The target was a protein from Enterobacteriaceae annotated as an ATPase, or possibly one domain of it. Its binding site spanned several β-strands and neighboring loops, with a mixture of aliphatic, aromatic and charged side chains.

Target sequence: MHQSGSVSLCRSAISVLVATALYSPIALASTVEYGETVDGVGLEKDIQLVYGTANNTKINPGGEQHIKEFGVSSNTEINGGYQYIEMNGTAEYSVLNDGYQIVQMGGAVNQTTLNNGVLQVYGARLAP

Starting antibody Fv, comprising VH and VL: VH: QVQLVQSGAEVKKPGASVKVSCKGSGYDFIYSIIHWVRQAPGQRLEWIGEIFIHGGITKYNQKFKGRVTLTVDISASTAYMELSSLRSEDTAVYYCARIPVGSEVAIWGQGTLVTVSS VL: DVVMTQSPLSLPVTPGEPASISCRSSQSLLYRYGYNFLNWYLQKPGQSPQLLIYGASNRASGVPDRFSGSGSGTDFTLKISRVEAEDVGVYYCMQKLHDPPTFGQGTKVEIK

Predicted structure:
């Protein structure tokens, strides 16, 4: 049986609400569960919790990616939001163009490209 | 240092609702996931659901789907569990807790006894 | 739901002697990097549960080294090398890999 429930939370990328009026953004939340992989998610005023694997995520202003313990993100593009890497979480090949990459104690980061923005490290887990 | 302090015991009639609070402190509370677990007399611990405080992201045990709602008030550093349509089988001690994956320290609230009786 | 089965359910012990508690999971708890999503908790009389062991074998902060955990996949063991009076209470195993997280029945350890 597939763990597709969390994927359905992401299928309305930008709120497809019926009304024509502008809405105050409601953060769309999603969880990438253990064993699950998602690809190509864009985060704008959205929060993604990653216990499984997230590939090719784009974090735009207002977006947050929280890489939980044993979670993995690969090829994340950070364009003004936040990527948090918790203990035993891993981020690989991130590109930081603006915003924040925050590495908590015990988090692992490798191959981050820093073009602009802020990289904060609360432990010795920096990649080459 | 970091504590989870729960609201006091409650006595309710069948069909009513109960709302239990769980007040935390410190910066870690905001980036925590708070779990809710209950223990009926003589029974094993049972997971109810969880909420990521920052962002209010919830996940529920399907057994309670439709009857339980987890919420937060970030400015008050407080998480809430509301259970509706109470039955006598819901009589239990309800805990909030940080239940870690891996190496994190577990912090449990003191428990809130909810008694459902006619 | 993943069923967690503990044995024994009641364990009278003499202070100073070893104790051993078994936990079996109906599905494997092994995940990437060799990690097992199995925790052990102790609930002392009148108290909330407290974490003893995480990841099958890692002692939580402040837990005495007389407590050790072992096992992988579906079969796990908690050992107390020399039981002390303060160790009485109910011991629970818990899995958190499969939704929903589930607990074992508990093992009541008491001084005989």
């Amino acid at each position: 049986m597939h763990q597709s429930g969390s994927v359905s939370l992401c299928r309305s990328a930008i709120s497809v609400l019926v009304a024509t009026a502008l809405y105050s953004p409601i953060a769309l939340a999603s969880t990438v569960e253990y064993g699950e992989t998602v690809d190509g998610v864009g985060l704008e005023k959205d929060i993604q919790l990653v216990y499984g694997t997230a590939n090719n995520t784009k974090i735009n202003p207002g977006g947050e990616q929280h890489i939980k313990e044993f979670g993995v993100s690969s090829n994340t593009e950070i364009n003004g939001g936040y990527q948090y890497i918790e203990m035993n979480g891993t981020a690989e090949y991130s590109v930081l163009n603006d915003g924040y990459q925050i590495v908590q104690m015990g988090g692992a980061v490798n191959q981050t490209t820093l073009n602009n923005g802020v990289l904060q490290v609360y432990g010795a887990r920096l990649a080459p | 240092q970091v504590q989870l302090v729960q609201s006091g015991a409650e006595v309710k009639k069948p069909g009513a609702s109960v709302k239990v609070s769980c007040k935390g402190s410190g910066y870690d509370f905001i980036y925590s996931i708070i779990h809710w677990v209950r223990q009926a007399p003589g029974q094993r611990l049972e997971w109810i659901g969880e909420i990521f405080i920052h962002g209010g992201i919830t996940k529920y045990n399907q057994k309670f789907k439709g009857r339980v709602t987890l919420t937060v008030d970030i400015s008050a550093s407080t998480a809430y569990m509301e259970l509706s349509s109470l039955r006598s089988e819901d009589t239990a001690v309800y805990y909030c807790a940080r239940i870690p994956v891996g190496s994190e320290v577990a912090i449990w609230g003191q428990g809130t006894l909810v008694t459902v009786s006619s | 739901d993943v069923v967690m089965t503990q044995s024994p359910l009641s364990l009278p012990v003499t202070p100073g002697e070893p104790a051993s508690i078994s936990c079996r999971s109906s599905q494997s708890l092994l995940y990437r990097y060799g990690y097992n999503f199995l925790n052990w908790y102790l609930q002392k009389p009148g108290q909330s549960p407290q974490l003893l062991i995480y990841g099958a074998s890692n002692r939580a902060s402040g837990v005495p080294d007389r407590f050790s955990g072992s096992g992988s996949g579906t079969d796990f063991t908690l050992k107390i090398s020399r039981v002390e009076a303060e160790d009485v209470g109910v011991y629970y195993c818990m899995q958190k890999l499969h939704d929903p997280p589930t607990f074992g029945q508990g093992t009541k350890v008491e001084i005989k």

Residues are numbered sequentially along each chain, not by an antibody scheme, and those without a VH or VL label belong to the target. All structures were computed, and every effect reflects a prediction of interface quality rather than a measurement. Each mutant was built from and compared with the best design so far, called the parent.

The first mutant carried VL p.Arg32Phe in CDR-L1. The arginine had hydrogen-bonded to Thr53 and the backbone of Gly52 and Phe70, while resting against Val72. The mutation was predicted to diminish binding greatly, and no reliable bound structure emerged. Phenylalanine offered bulk but no side-chain hydrogen-bond donor, which probably left those polar partners unsatisfied.

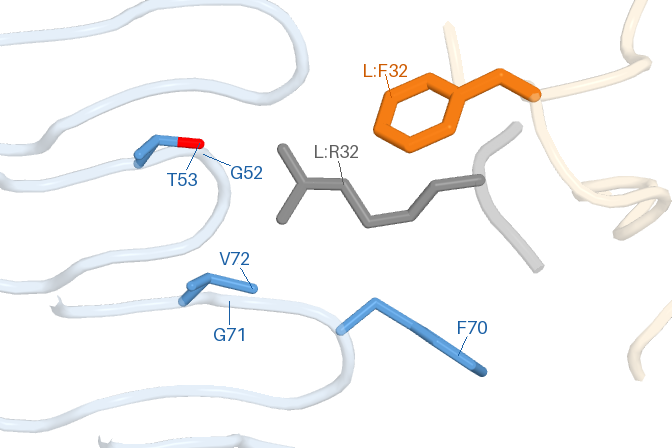
VL p.Arg32Phe is overlaid on the parent's pose near Gly52, Thr53, Phe70 and Val72, with the old side chain gray, the new one orange and target residues blue. Each close-up shows one of several predicted models, with close polar atoms joined by dashes; some don't hold up in repeat predictions, and the text doesn't count them.

VL p.Arg32Ser put a small polar residue in place of the same hydrogen-bonding arginine. Predicted affinity was far lower, and the antibody could not be placed with confidence. Serine can form hydrogen bonds, but it was presumably too short to span the groups that arginine had reached.

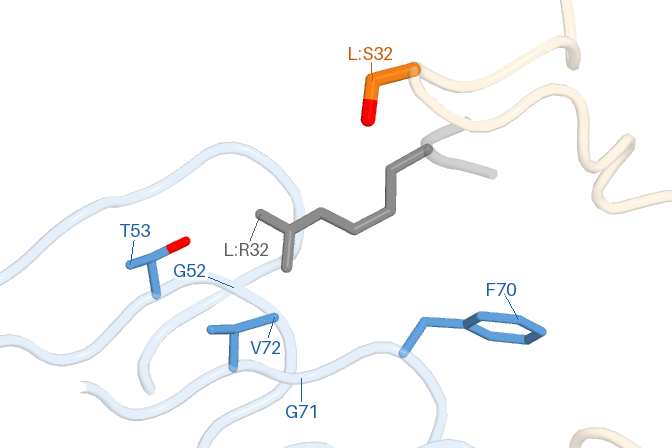
VL p.Arg32Ser is overlaid on the parent's pose beside Gly52, Thr53, Phe70 and Val72.

VL p.Tyr31Phe altered the adjacent tyrosine, which had lain against Tyr34 and Phe70 and hydrogen-bonded to the Gly35 backbone. The change was computed to be highly unfavorable. The mutant's binding geometry was uncertain, but because only a hydroxyl had been removed, loss of the bond to Gly35 was the likely cause.

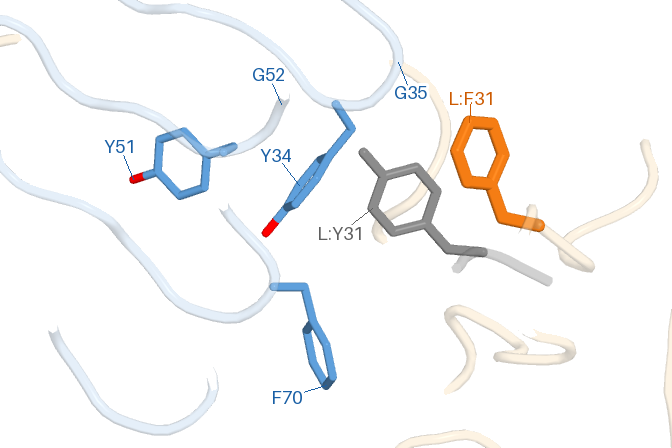
VL p.Tyr31Phe is superimposed on the parent's pose with Tyr34, Gly35 and Phe70.

In CDR-L3, VL p.Asp99Asn neutralized an aspartate that had sat close to the similarly charged Glu33. This mutation was predicted to boost binding, and the mutant became the parent. The asparagine hydrogen-bonded to Glu33. Exchanging a carboxylate for an amide of nearly the same shape had apparently turned repulsion into attraction.

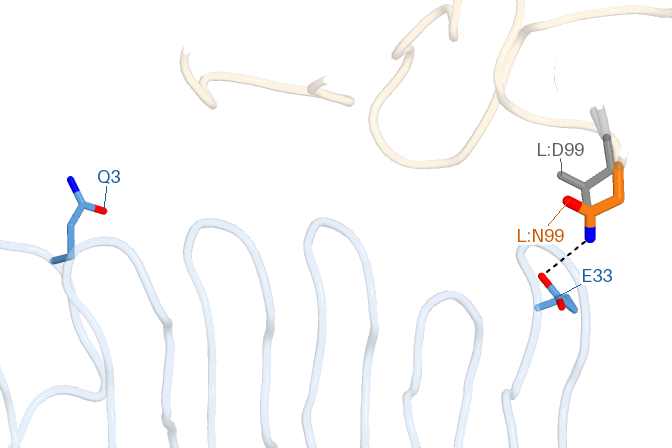
VL p.Asp99Asn is shown with Gln3 and Glu33.

On this background, VL p.Arg32Val replaced the arginine that engaged Gly52, Thr53, Phe70 and Val72. The predicted effect was strongly negative. Valine made no consistent contact with the target, suggesting that a short hydrophobic side chain could preserve neither the hydrogen bonds nor the packing against Val72.

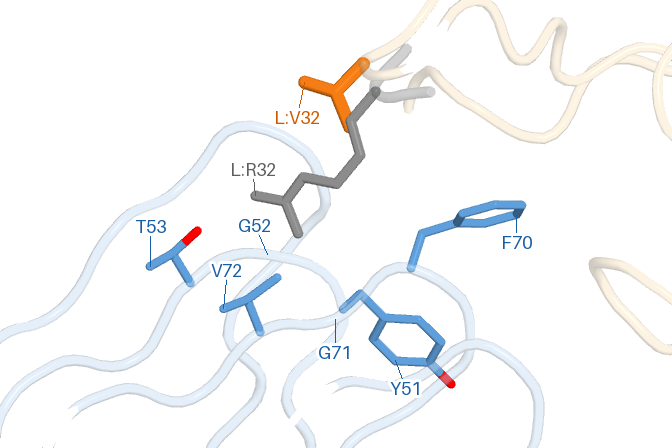
VL p.Arg32Val appears beside Gly52, Thr53, Phe70 and Val72.

VL p.Tyr33Asn removed a CDR-L1 ring that had packed against Phe70. It was expected to hurt binding. The asparagine only grazed Phe70, and the losses spread: VL Tyr31 no longer packed against Phe70, and VL Arg32 lost its bonds to the backbone of Gly52 and Phe70. The ring therefore seemed to help seat its neighbors as well as making its own contact.

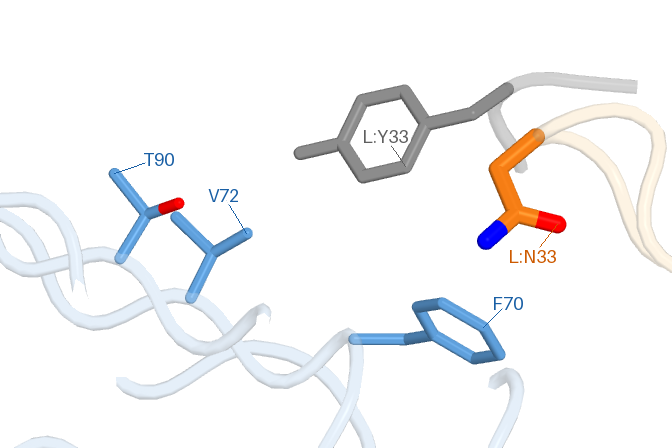
VL p.Tyr33Asn is drawn with Phe70, Val72 and Thr90.

In CDR-H2, VH p.Phe52Asn changed a residue that had covered Leu49 and His66 on the target's strands. Predicted affinity was much lower, with no dependable model of the complex. A small polar amide was probably a poor substitute for the broad nonpolar face of the ring.

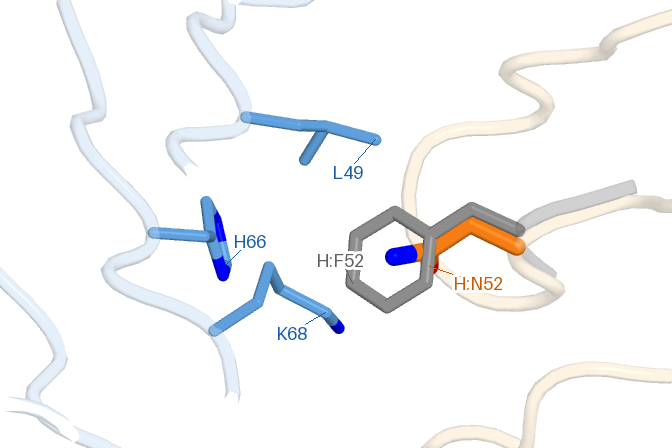
VH p.Phe52Asn is overlaid on the parent's pose near Leu49, His66 and Lys68.

VH p.His54Asn, in the same loop, replaced a histidine that both hydrogen-bonded to Glu64 and packed against it. The mutation was expected to hurt binding severely, and the bound arrangement was uncertain. Although asparagine can also donate a hydrogen bond, it may have lacked the reach and packing surface of the imidazole ring.

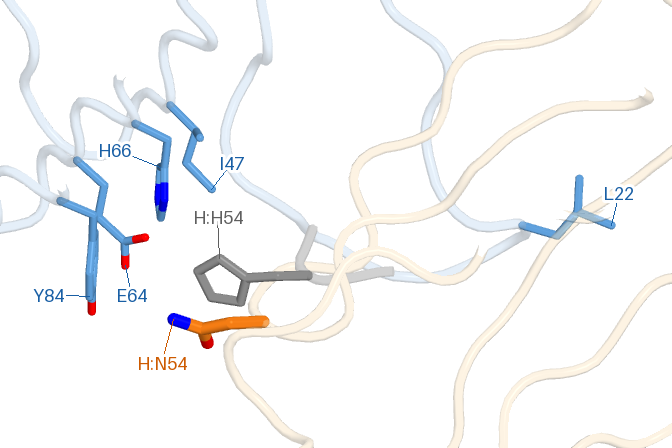
VH p.His54Asn is shown among Ile47, Glu64, His66 and Tyr84.

VH p.Ser103His enlarged a CDR-H3 residue that had only brushed Glu69 and Met87. The predicted effect was positive, and this mutant became the parent, retaining VL Asn99. The histidine packed against both target residues and hydrogen-bonded to Glu69, while the backbone of VH Gly102 gained a bond to Asn88. The larger side chain plausibly filled unused space and settled the loop against the target.

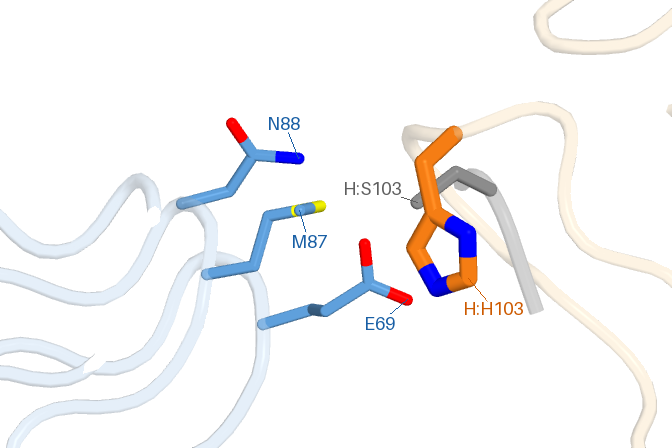
VH p.Ser103His appears with Glu69, Met87 and Asn88.

VH p.Ile53Leu exchanged isomers at a CDR-H2 position with no persistent target contact. Predicted affinity was essentially unchanged, and the parent was kept. Leucine likewise made no lasting contact, which probably explained the tolerance. The bond from VH His103 to Glu69 was absent in this model, hinting that it contributed little.

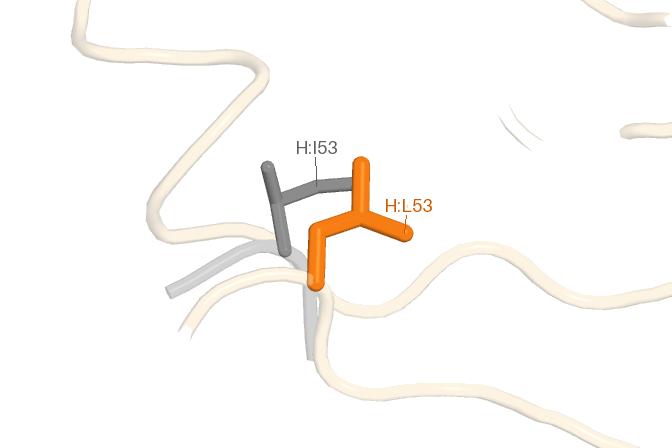
VH p.Ile53Leu is shown with no target residue near enough to draw.

VL p.Arg32Phe was then tested in the current parent, where the arginine still bonded to Gly52, Thr53 and Phe70 and leaned on Val72. It was again computed to be very unfavorable and gave no trustworthy pose. The gains in CDR-L3 and CDR-H3 apparently could not compensate for losing this arginine.

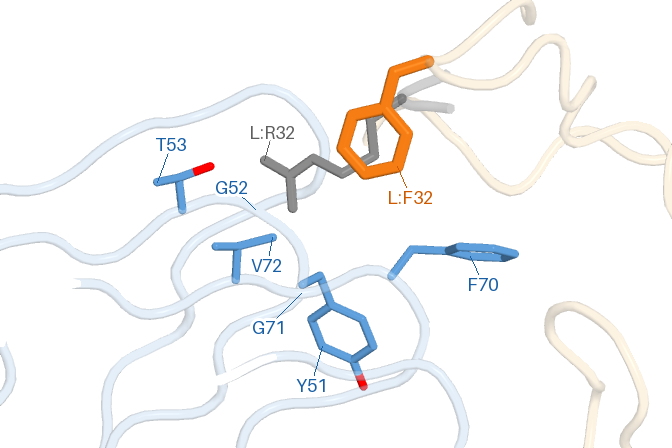
VL p.Arg32Phe is drawn near Gly52, Thr53, Phe70 and Val72.

VL p.Phe37Trp enlarged a CDR-L1 ring that lay against Tyr34 and Phe70. The mutation was predicted to diminish binding sharply. Tryptophan kept both contacts, but the antibody shifted on the target. In CDR-H3, the VH Val101 backbone and VH His103 lost their hydrogen bonds to Glu69, and VH Gly102 lost its bond to Asn88. The indole was probably too large to fit without displacing the rest of the interface.

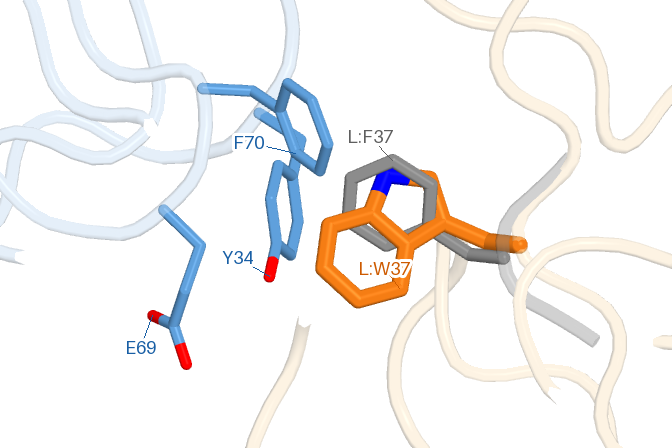
VL p.Phe37Trp is shown with Tyr34, Glu69 and Phe70.

In CDR-H1, VH p.Ile33Asp introduced a charge where isoleucine had made only marginal contact with Tyr51 and Lys68. Predicted affinity was higher, and the mutant became the parent, keeping both earlier gains. The aspartate formed a salt bridge with Lys68. That pairing seemed to outweigh both its proximity to the negatively charged Glu86 and the loss of the bond between VH His103 and Glu69.

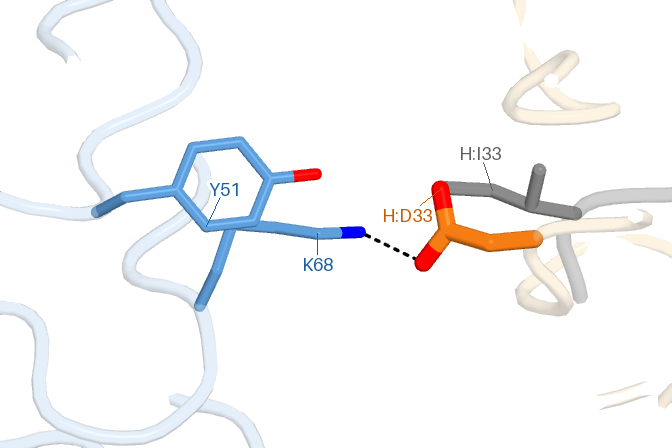
VH p.Ile33Asp appears beside Tyr51 and Lys68.

VH p.His103Ser restored serine where the histidine now packed against Glu69 and Met87 without a hydrogen bond. The predicted effect was about neutral, so the histidine was retained. Serine packed against Met87 alone. The histidine's earlier advantage may have depended on the background and faded once VH Asp33 was present, although the contacts did not fully explain why.

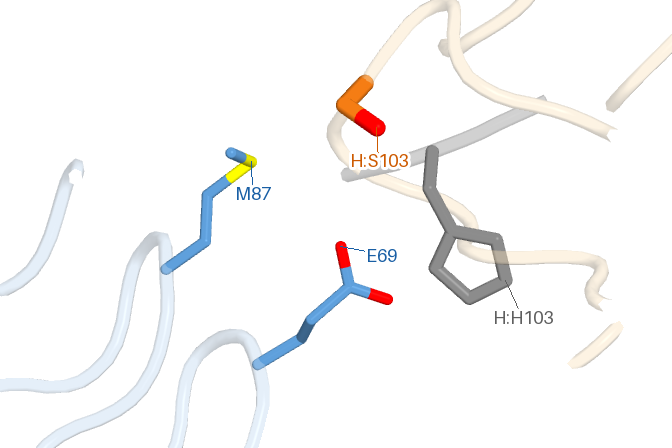
VH p.His103Ser is drawn with Glu69 and Met87.

VH p.Phe52Ile substituted a branched hydrophobic side chain for the ring over Leu49 and His66. It was computed to be strongly unfavorable. Isoleucine reached only Leu49, and the antibody moved, with VH His54 giving up its bond to Glu64 and packing against His66 and Tyr84. Together with the asparagine mutant at VH position 52, this suggested that the ring's size and shape mattered, and that hydrophobicity alone was insufficient.

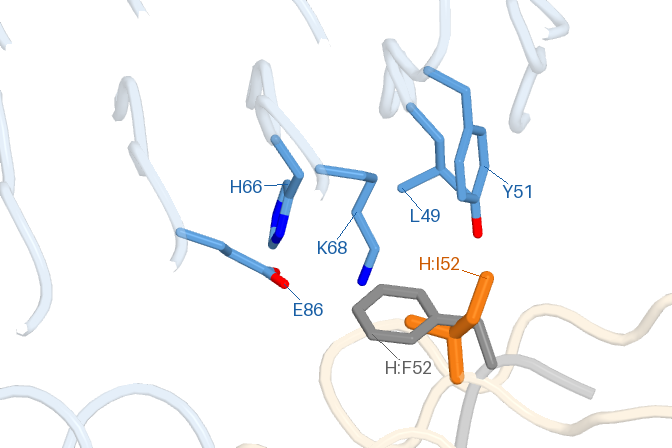
VH p.Phe52Ile is shown among Leu49, Tyr51, His66 and Lys68.

The best design overall combined VH p.Ile33Asp/p.Ser103His with VL p.Asp99Asn. Its predicted affinity was far higher than that of the starting antibody, and its interface was modelled with confidence.

Final sequence: VH: QVQLVQSGAEVKKPGASVKVSCKGSGYDFIYSDIHWVRQAPGQRLEWIGEIFIHGGITKYNQKFKGRVTLTVDISASTAYMELSSLRSEDTAVYYCARIPVGHEVAIWGQGTLVTVSS VL: DVVMTQSPLSLPVTPGEPASISCRSSQSLLYRYGYNFLNWYLQKPGQSPQLLIYGASNRASGVPDRFSGSGSGTDFTLKISRVEAEDVGVYYCMQKLHNPPTFGQGTKVEIK

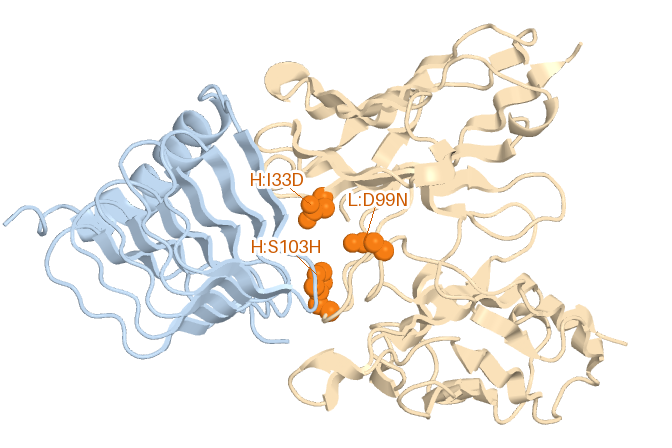
The whole final complex is shown with the target pale blue, the antibody pale orange and the side chains that differ from the start as orange spheres.

For this target, the predictions favored a closely fitted aromatic cluster around Tyr34 and Phe70, built from VL Tyr31, VL Tyr33, VL Tyr35 and VL Phe37 and supported by VL Leu97. Beside it, they favored hydrogen bonds to the target backbone from the hydroxyl of VL Tyr31 and the long side chain of VL Arg32. On the strands, the preferred arrangement placed a ring at VH position 52 over Leu49 and His66 and a histidine at VH position 54 against Glu64. VH Ile57 and VH Tyr31 added packing there, although neither was varied.

The predictions also favored complementing the target's charges, with an acid at VH position 33 for Lys68 and a neutral hydrogen-bond donor at VL position 99 for Glu33, which also paired with VH Lys59. CDR-H3 held Glu69 and Asn88 through backbone hydrogen bonds, and VH position 103 accepted histidine or serine in the final background. The changes to avoid were placing an acid beside Glu33, removing or shortening the donors at VL positions 31 and 32 and VH position 54, giving up the rings at VH position 52 and VL position 33, and enlarging VL Phe37.